The target is HPr, a small phosphocarrier protein from Bacillaceae.

Target sequence: MESTEHFSIAQNFSSKKVFQLVSVANQFESNILIELNEKKLNAKSLLSVGMLHGLNGRICVHAEGTDSKTALHELKRICLD

The starting design is a 76-residue helical minibinder: SEEFEKEYEKVSPEEKEKFKKYLEENPDLYKVLSEIVREDFETVKKMFKSLDRDDRIVLLVNIKMLKEEEKKNGNN

Computed backbone of the complex, before any changes:
């Protein structure tokens, strides 16, 4: 089961948000990819998501798995909060 | 922190050096991880086992680098 969300992040991605996103993503079974500025990042990898620190812009989040819709909902909430 | 020191000692010297150089070459990442470790260490402890292997190692190395900086800045 696949789900995709597109949204914009106006505020720079803070260190707290980076960690929160990785922590929450690791609670889901789905594979989750984040695309920003032509980069595909593993949402469960702190090394990958740390690359978002200080950035903003159009983001695309892809999830594949049985919990993909719930995962995207929670990740979108964290990104926009 | 005693648990993290034990985990750090399990990391090979090659990987310790690899990730130390990586953090030195990526100071923005070092800052981000350092802020998380300082501000919310309880969350770091809770999620540590759920991180993939490379992320666990980079955190251990980051924590060690912060301890070493504290010793130097403390001026014994």
């Amino acid at each position: 089961m696949e789900s995709t969300e597109h949204f914009s992040i106006a505020q720079n991605f803070s260190s707290k948000k980076v960690f929160q996103l990785v922590s929450v993503a690791n609670q889901f079974e789905s594979n989750i990819l984040i695309e920003l500025n032509e980069k595909k990042l593993n949402a469960k990898s702190l090394l990958s998501v740390g690359m978002l620190h200080g950035l903003n812009g159009r983001i695309c989040v892809h999830a594949e798995g049985t919990d993909s819709k719930t995962a995207l909902h929670e990740l979108k909430r964290i990104c926009l909060d | 922190s005693e648990e993290f020191e034990k985990e750090y000692e399990k990391v090979s010297p090659e990987e310790k050096e690899k990730f130390k150089k990586y953090l030195e070459e990526n100071p923005d990442l070092y800052k981000v991880l350092s802020e998380i470790v300082r501000e919310d260490f309880e969350t770091v402890k809770k999620m540590f086992k759920s991180l993939d292997r490379d992320d666990r190692i980079v955190l251990l190395v980051n924590i060690k680098m912060l301890k070493e900086e504290e010793k130097k800045n403390g001026n014994n």

The site on HPr spans a helical stretch carrying S15, V18, F19, S23 and Q27, another carrying L46, L47 and G50, and the loop residues K44, S45 and H53. All structures and effects on binding here are computed predictions, not measurements.

Each variant edits the template, the best binder so far, which is initially the starting design. Edited positions always belong to the binder.

## Variant 1: positions 52 and 59

The edits are D to L at position 52, in a loop, and L to M at position 59, in helix 4. The starting design cannot be placed reliably on HPr, so its contacts are unknown. With both edits in place, predicted binding rises, and this becomes the template. L52 rests against target S45, and M59 against target F19 and L46. Shedding a charge may help the loop settle, but either edit could be responsible.

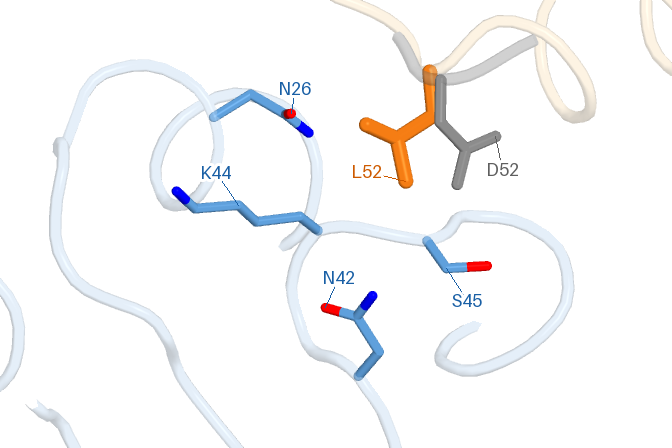
D to L at position 52 near target K44 and S45, with the old side chain gray, the new one orange and target residues blue. The close-ups each come from a single predicted structure, whose polar contacts are dashed; the discussion ignores those that don't recur across predictions.

## Variant 2: position 36

I to W at position 36 changes a helix 3 residue touching target S15 and F19. The edit is expected to lower affinity and is dropped. No dependable pose remains, perhaps because the indole ring is too bulky here.

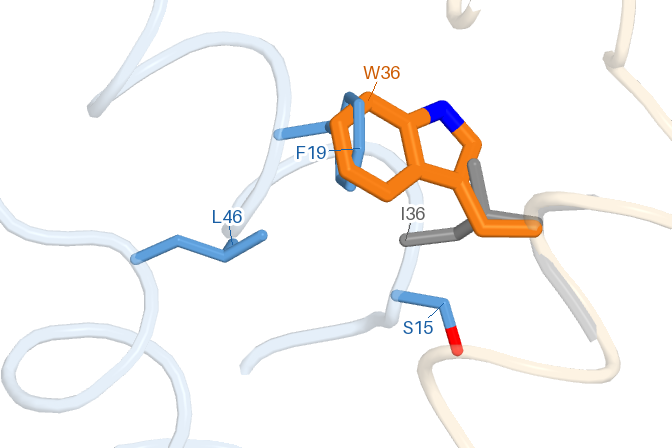
I to W at position 36, overlaid on the template's pose, near target S15 and F19.

## Variant 3: positions 32 and 58

V to T at position 32 comes with V to W at position 58. V32 touches target S15 and H53, and V58 touches target L47. The prediction is impaired binding, so the template stands. The binder's placement becomes uncertain, which could reflect added polarity, added bulk or both.

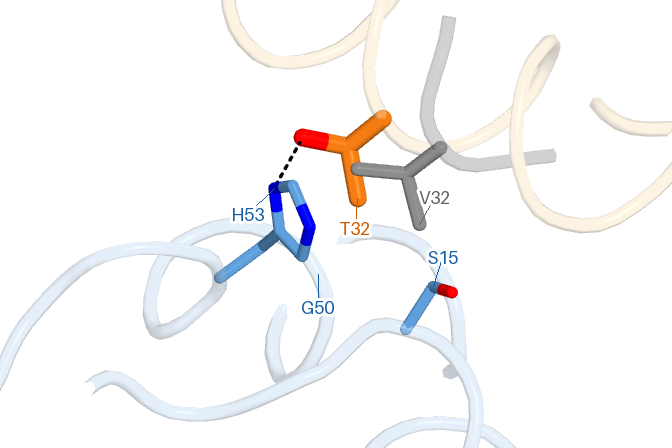
V to T at position 32, near target S15, G50 and H53.

## Variant 4: position 19

F to S at position 19 removes a helix 2 ring that grazes target L47. The edit is predicted to be roughly binding-neutral and is not kept. S19 makes no lasting contact, while other binder residues gain packing or lose hydrogen bonds. The ring appears dispensable.

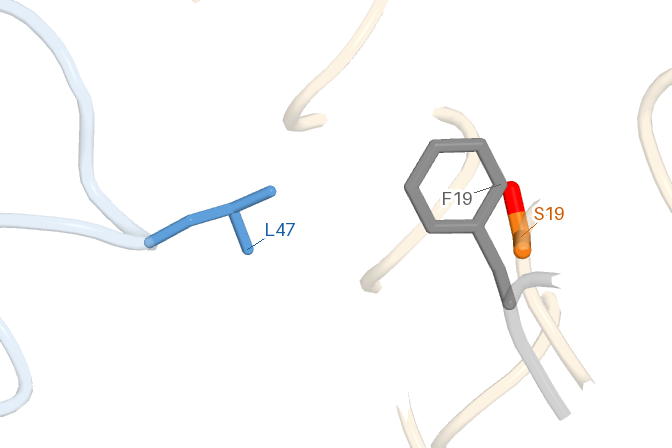
F to S at position 19, near target L47.

## Variant 5: position 32

V to M at position 32 lengthens the helix 3 side chain beside target S15 and H53. With methionine in place, predicted binding rises, and the edit is kept. M32 retains both contacts and adds target V18, suggesting that a longer nonpolar chain reaches surface that valine cannot.

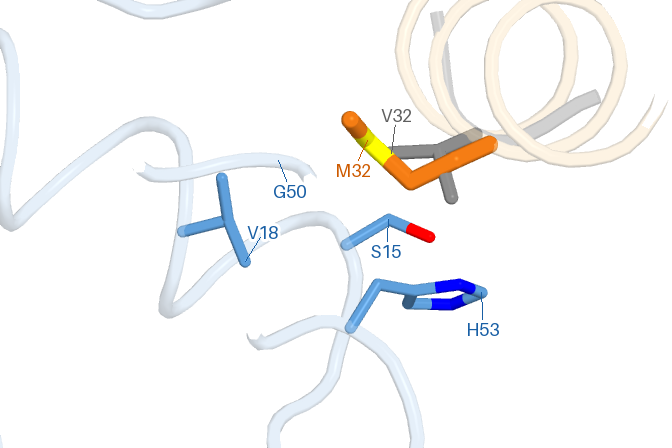
V to M at position 32, near target S15, V18 and H53.

## Variant 6: positions 50, 51 and 52

The edits are S to T at position 50, L to M at position 51 and L to E at position 52. S50 brushes target S23 and N26, L51 meets target F19, and L52 lies against target K44 and S45. Together they are expected to lower affinity sharply, and none is kept. E52 hydrogen-bonds to target N42, while T50 and M51 only skim target N26 and L46, respectively. The new bond probably cannot repay the lost leucine packing.

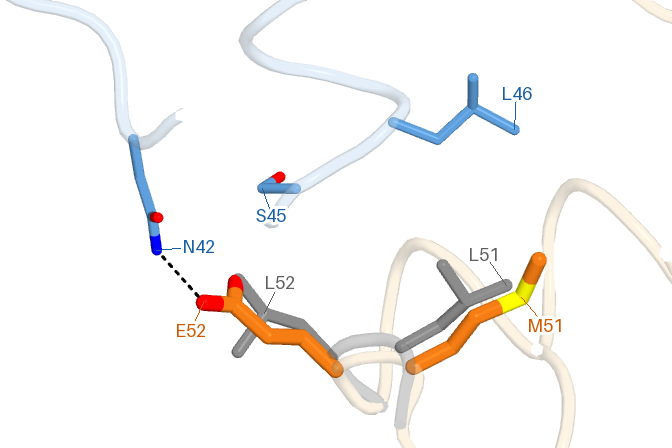
L to E at position 52 and L to M at position 51, with the old binder overlaid on the new pose, near target N42, S45 and L46.

## Variant 7: position 32

M to Q at position 32 puts an amide where methionine touches target S15, V18 and H53. Modelled binding is greatly impaired, and M32 stays. Q32 only grazes target G50, M51 and H53, although binder S50 gains a hydrogen bond to target S23. Similar length seems insufficient without nonpolar character.

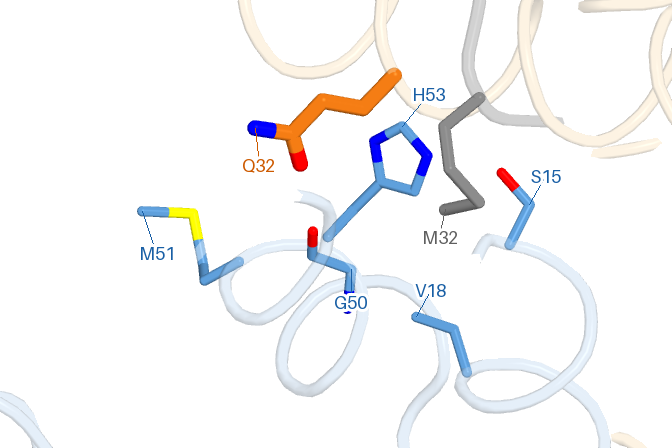
M to Q at position 32, near target V18, G50, M51 and H53.

## Variant 8: positions 19 and 44

F to V at position 19 accompanies V to E at position 44. Binder F19 brushes target L47, while V44 sits against target F19. The pair is a large predicted loss for binding and is discarded. No reliable pose emerges. Since position 19 tolerates serine, the likelier cause is a charge beside the target's aromatic ring.

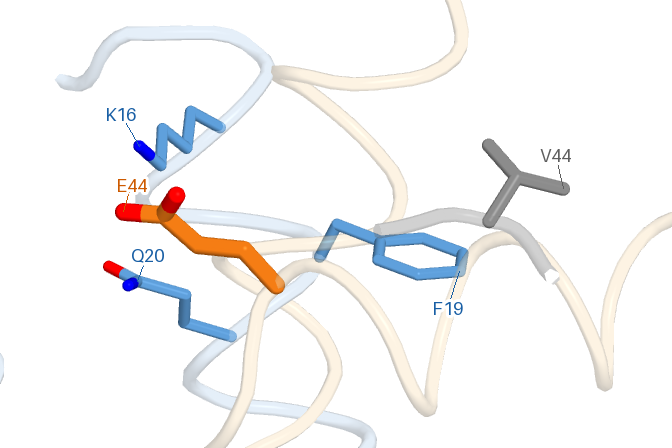
V to E at position 44, overlaid on the template's pose, near target K16, F19 and Q20.

## Variant 9: position 55

D to P at position 55 replaces a helix 4 aspartate that contacts target S45 and L46 and hydrogen-bonds to the backbone of target L46 and L47. With proline in place, predicted binding falls steeply, so D55 stays. The binder has no clear placement. Proline cannot reproduce the carboxylate's hydrogen bonds, which probably anchor this region.

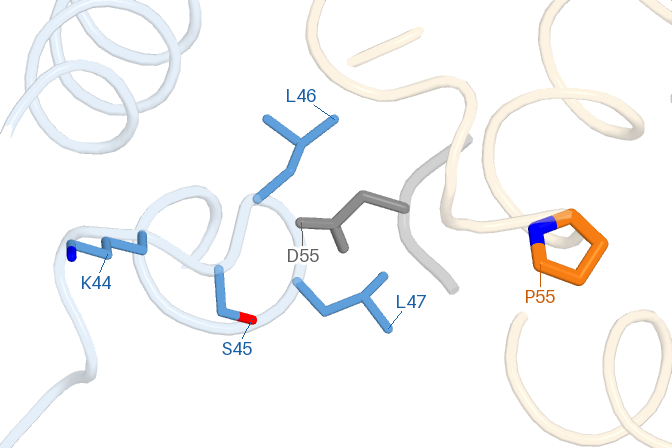
D to P at position 55, overlaid on the template's pose, near target S45, L46 and L47.

## Variant 10: position 29

L to F at position 29 changes a helix 3 residue that scarcely reaches target L47. The edit is expected to raise affinity and joins the template. F29 lies against target L46, L47 and G50, though M59 loses its packing with target L46. Glycine has no side chain, so it plausibly leaves room for a broad ring.

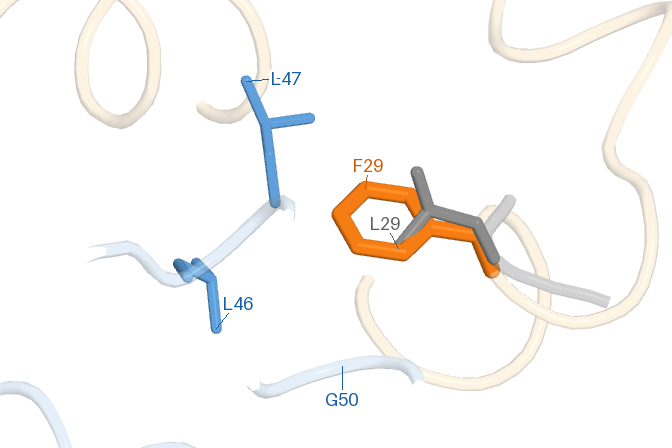
L to F at position 29, near target L46, L47 and G50.

## Variant 11: positions 35, 47 and 55

The edits are E to Q at position 35, M to R at position 47 and D to N at position 55. E35 hydrogen-bonds to target S15, M47 touches target F19 and S23, and D55 bonds to the backbone of target L46 and L47. The prediction is severely impaired binding, and the template stands.

Q35 keeps its bond, R47 loses target F19, and N55 bonds to the backbone of target K44 and L46. Binder L52 also loses target S45. Reduced packing and shifted hydrogen bonds are both plausible causes.

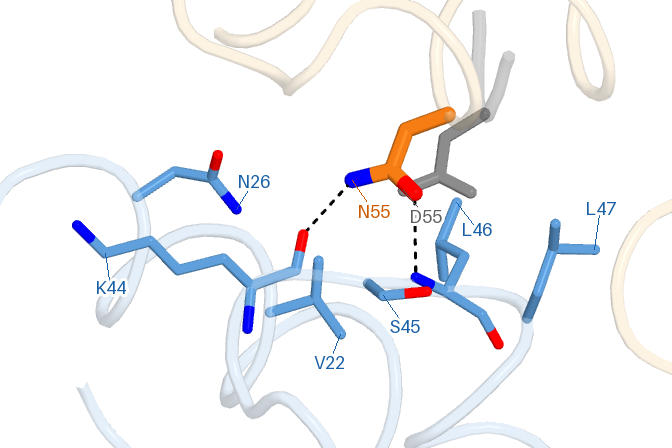
D to N at position 55, near target K44, S45, L46 and L47.

## Variant 12: positions 29, 44 and 59

This variant combines F to Y at position 29, V to I at position 44 and M to Q at position 59. F29 covers target L46, L47 and G50, and the other two touch target F19. The set is a large predicted loss for binding and is dropped. The pose becomes uncertain, possibly because a hydroxyl and an amide face nonpolar surface, though isoleucine's bulk may also matter.

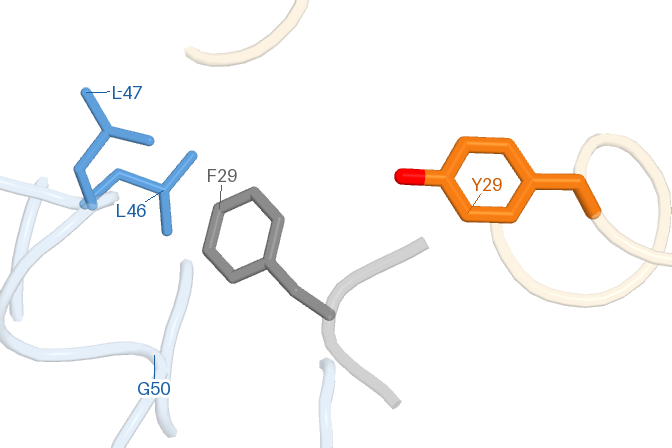
F to Y at position 29, overlaid on the template's pose, near target L46, L47 and G50.

## Variant 13: position 32

M to Q at position 32 recurs on the template containing F29, where M32 touches target S15, V18, G50 and H53. With glutamine in place, predicted binding falls, and M32 stays. Q32 keeps only target S15 and H53, and binder L33, I36 and V44 lose contacts, suggesting that helix 3 sits less snugly.

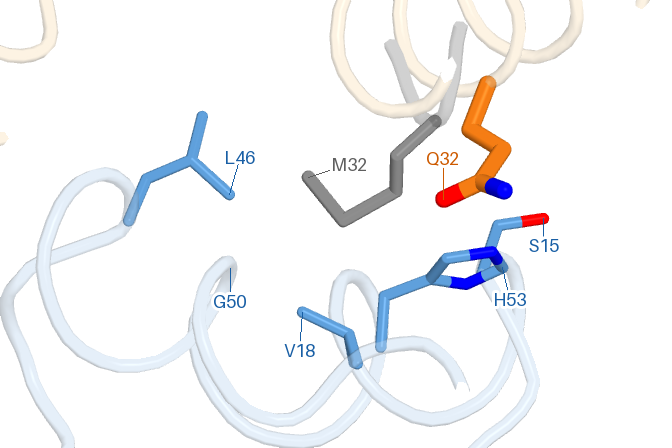
M to Q at position 32, near target S15, V18, G50 and H53.

## Variant 14: position 55

D to W at position 55 replaces the carboxylate bonded to the backbone of target L46 and L47. The edit is expected to lower affinity greatly and is discarded. No trustworthy pose remains. Like proline, tryptophan lacks a side-chain acceptor for backbone NH groups, and it may also crowd the site.

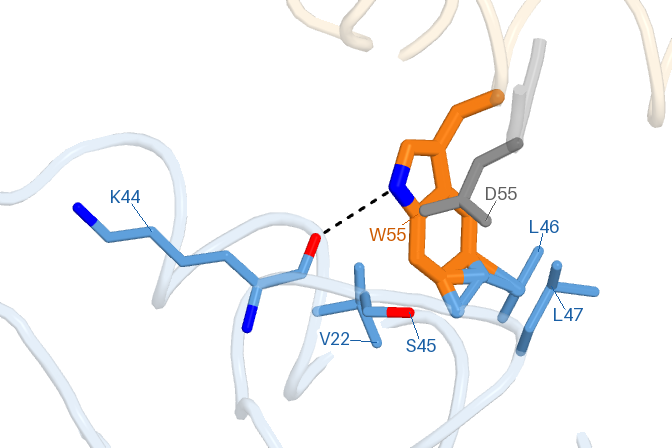
D to W at position 55, near target S45, L46 and L47.

## Variant 15: position 32

M to T at position 32 shortens the side chain spanning target S15, V18, G50 and H53. Modelled binding is strongly impaired, so the template is unchanged. T32 reaches only target S15. Binder T43 and V44 lose target F19, although L33 gains it. Threonine is probably both too short and too polar.

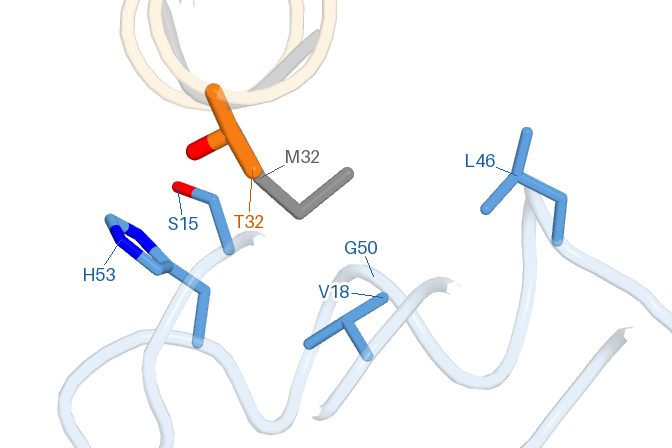
M to T at position 32, near target S15, V18, G50 and H53.

## Variant 16: position 43

T to E at position 43 alters a helix 3 residue touching target F19. The edit is a predicted gain for binding and is carried forward. E43 touches the same ring, so the contacts do not explain the gain.

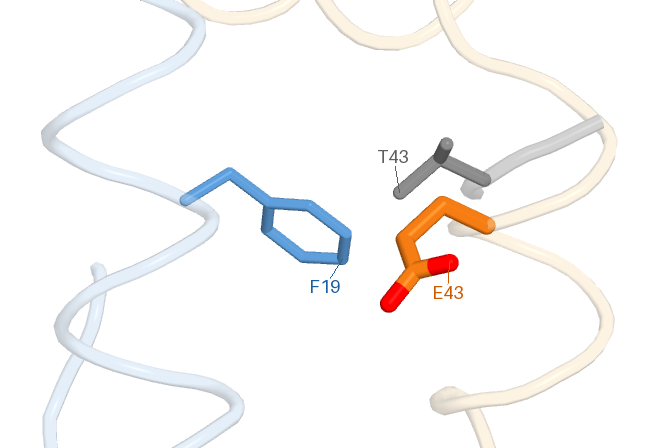
T to E at position 43, near target F19.

## Variant 17: positions 45, 47 and 59

The edits are K to E at position 45, M to F at position 47 and M to I at position 59. K45 has no consistent contact, M47 touches target S23 and Q27, and M59 skims target F19 and L46. With all three in place, predicted binding rises, and they are kept. F47 adds target F19 to the earlier contacts, I59 settles against target L46, and E45 still has no steady partner. Closer nonpolar packing is a plausible reason, but no edit is tested alone.

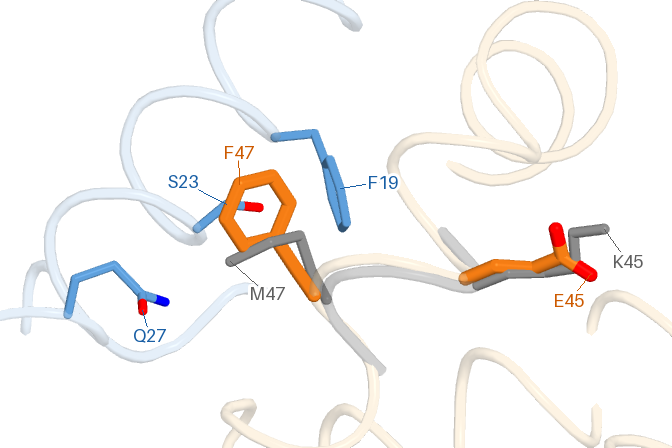
M to F at position 47 and K to E at position 45, with target F19, S23 and Q27.

## The resulting design

Variant 17 is the best overall, with far better predicted binding than the start and a confidently modelled interface. It differs from the start by F29, M32, E43, E45, F47, L52 and I59.

Final sequence: SEEFEKEYEKVSPEEKEKFKKYLEENPDFYKMLSEIVREDFEEVEKFFKSLLRDDRIVILVNIKMLKEEEKKNGNN

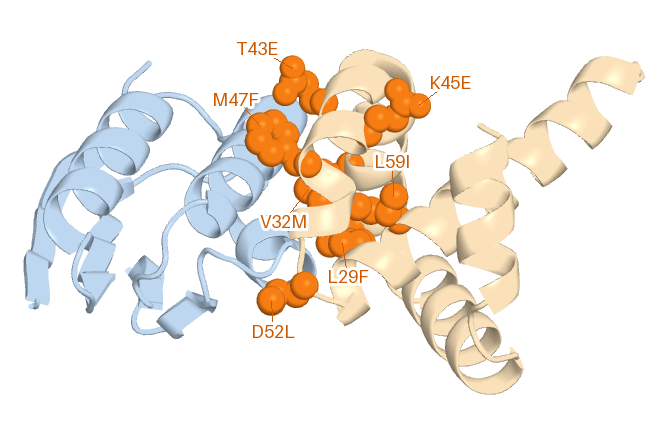
The final complex, with the target pale blue, the binder pale orange and side chains that differ from the start as orange spheres.

## What HPr wants from a binder

The predictions favor a largely nonpolar face built from binder helices 3 and 4 and their connecting loop. Position 32 prefers a long nonpolar chain that reaches target V18, and position 29 suits phenylalanine over target L46, L47 and G50. Binder Y22, V58 and I59 also pack around these two leucines. Binder I36, V44, F47 and L51 surround target F19, joined by E43, which is favored over threonine. Binder L52 rests on target K44 and S45.

Among polar contacts, the predictions favor aspartate at position 55, bonded to the backbone of target L46 and L47. Binder E35 and S50 add modelled hydrogen bonds to target S15 and Q27, respectively.

The predictions argue against glutamine or threonine at position 32, tryptophan at 36 and replacement of D55. Charges at 44, 47 or 52, polar groups at 29 or 59, and tryptophan at 58 also look unfavorable, though that evidence comes only from combined edits.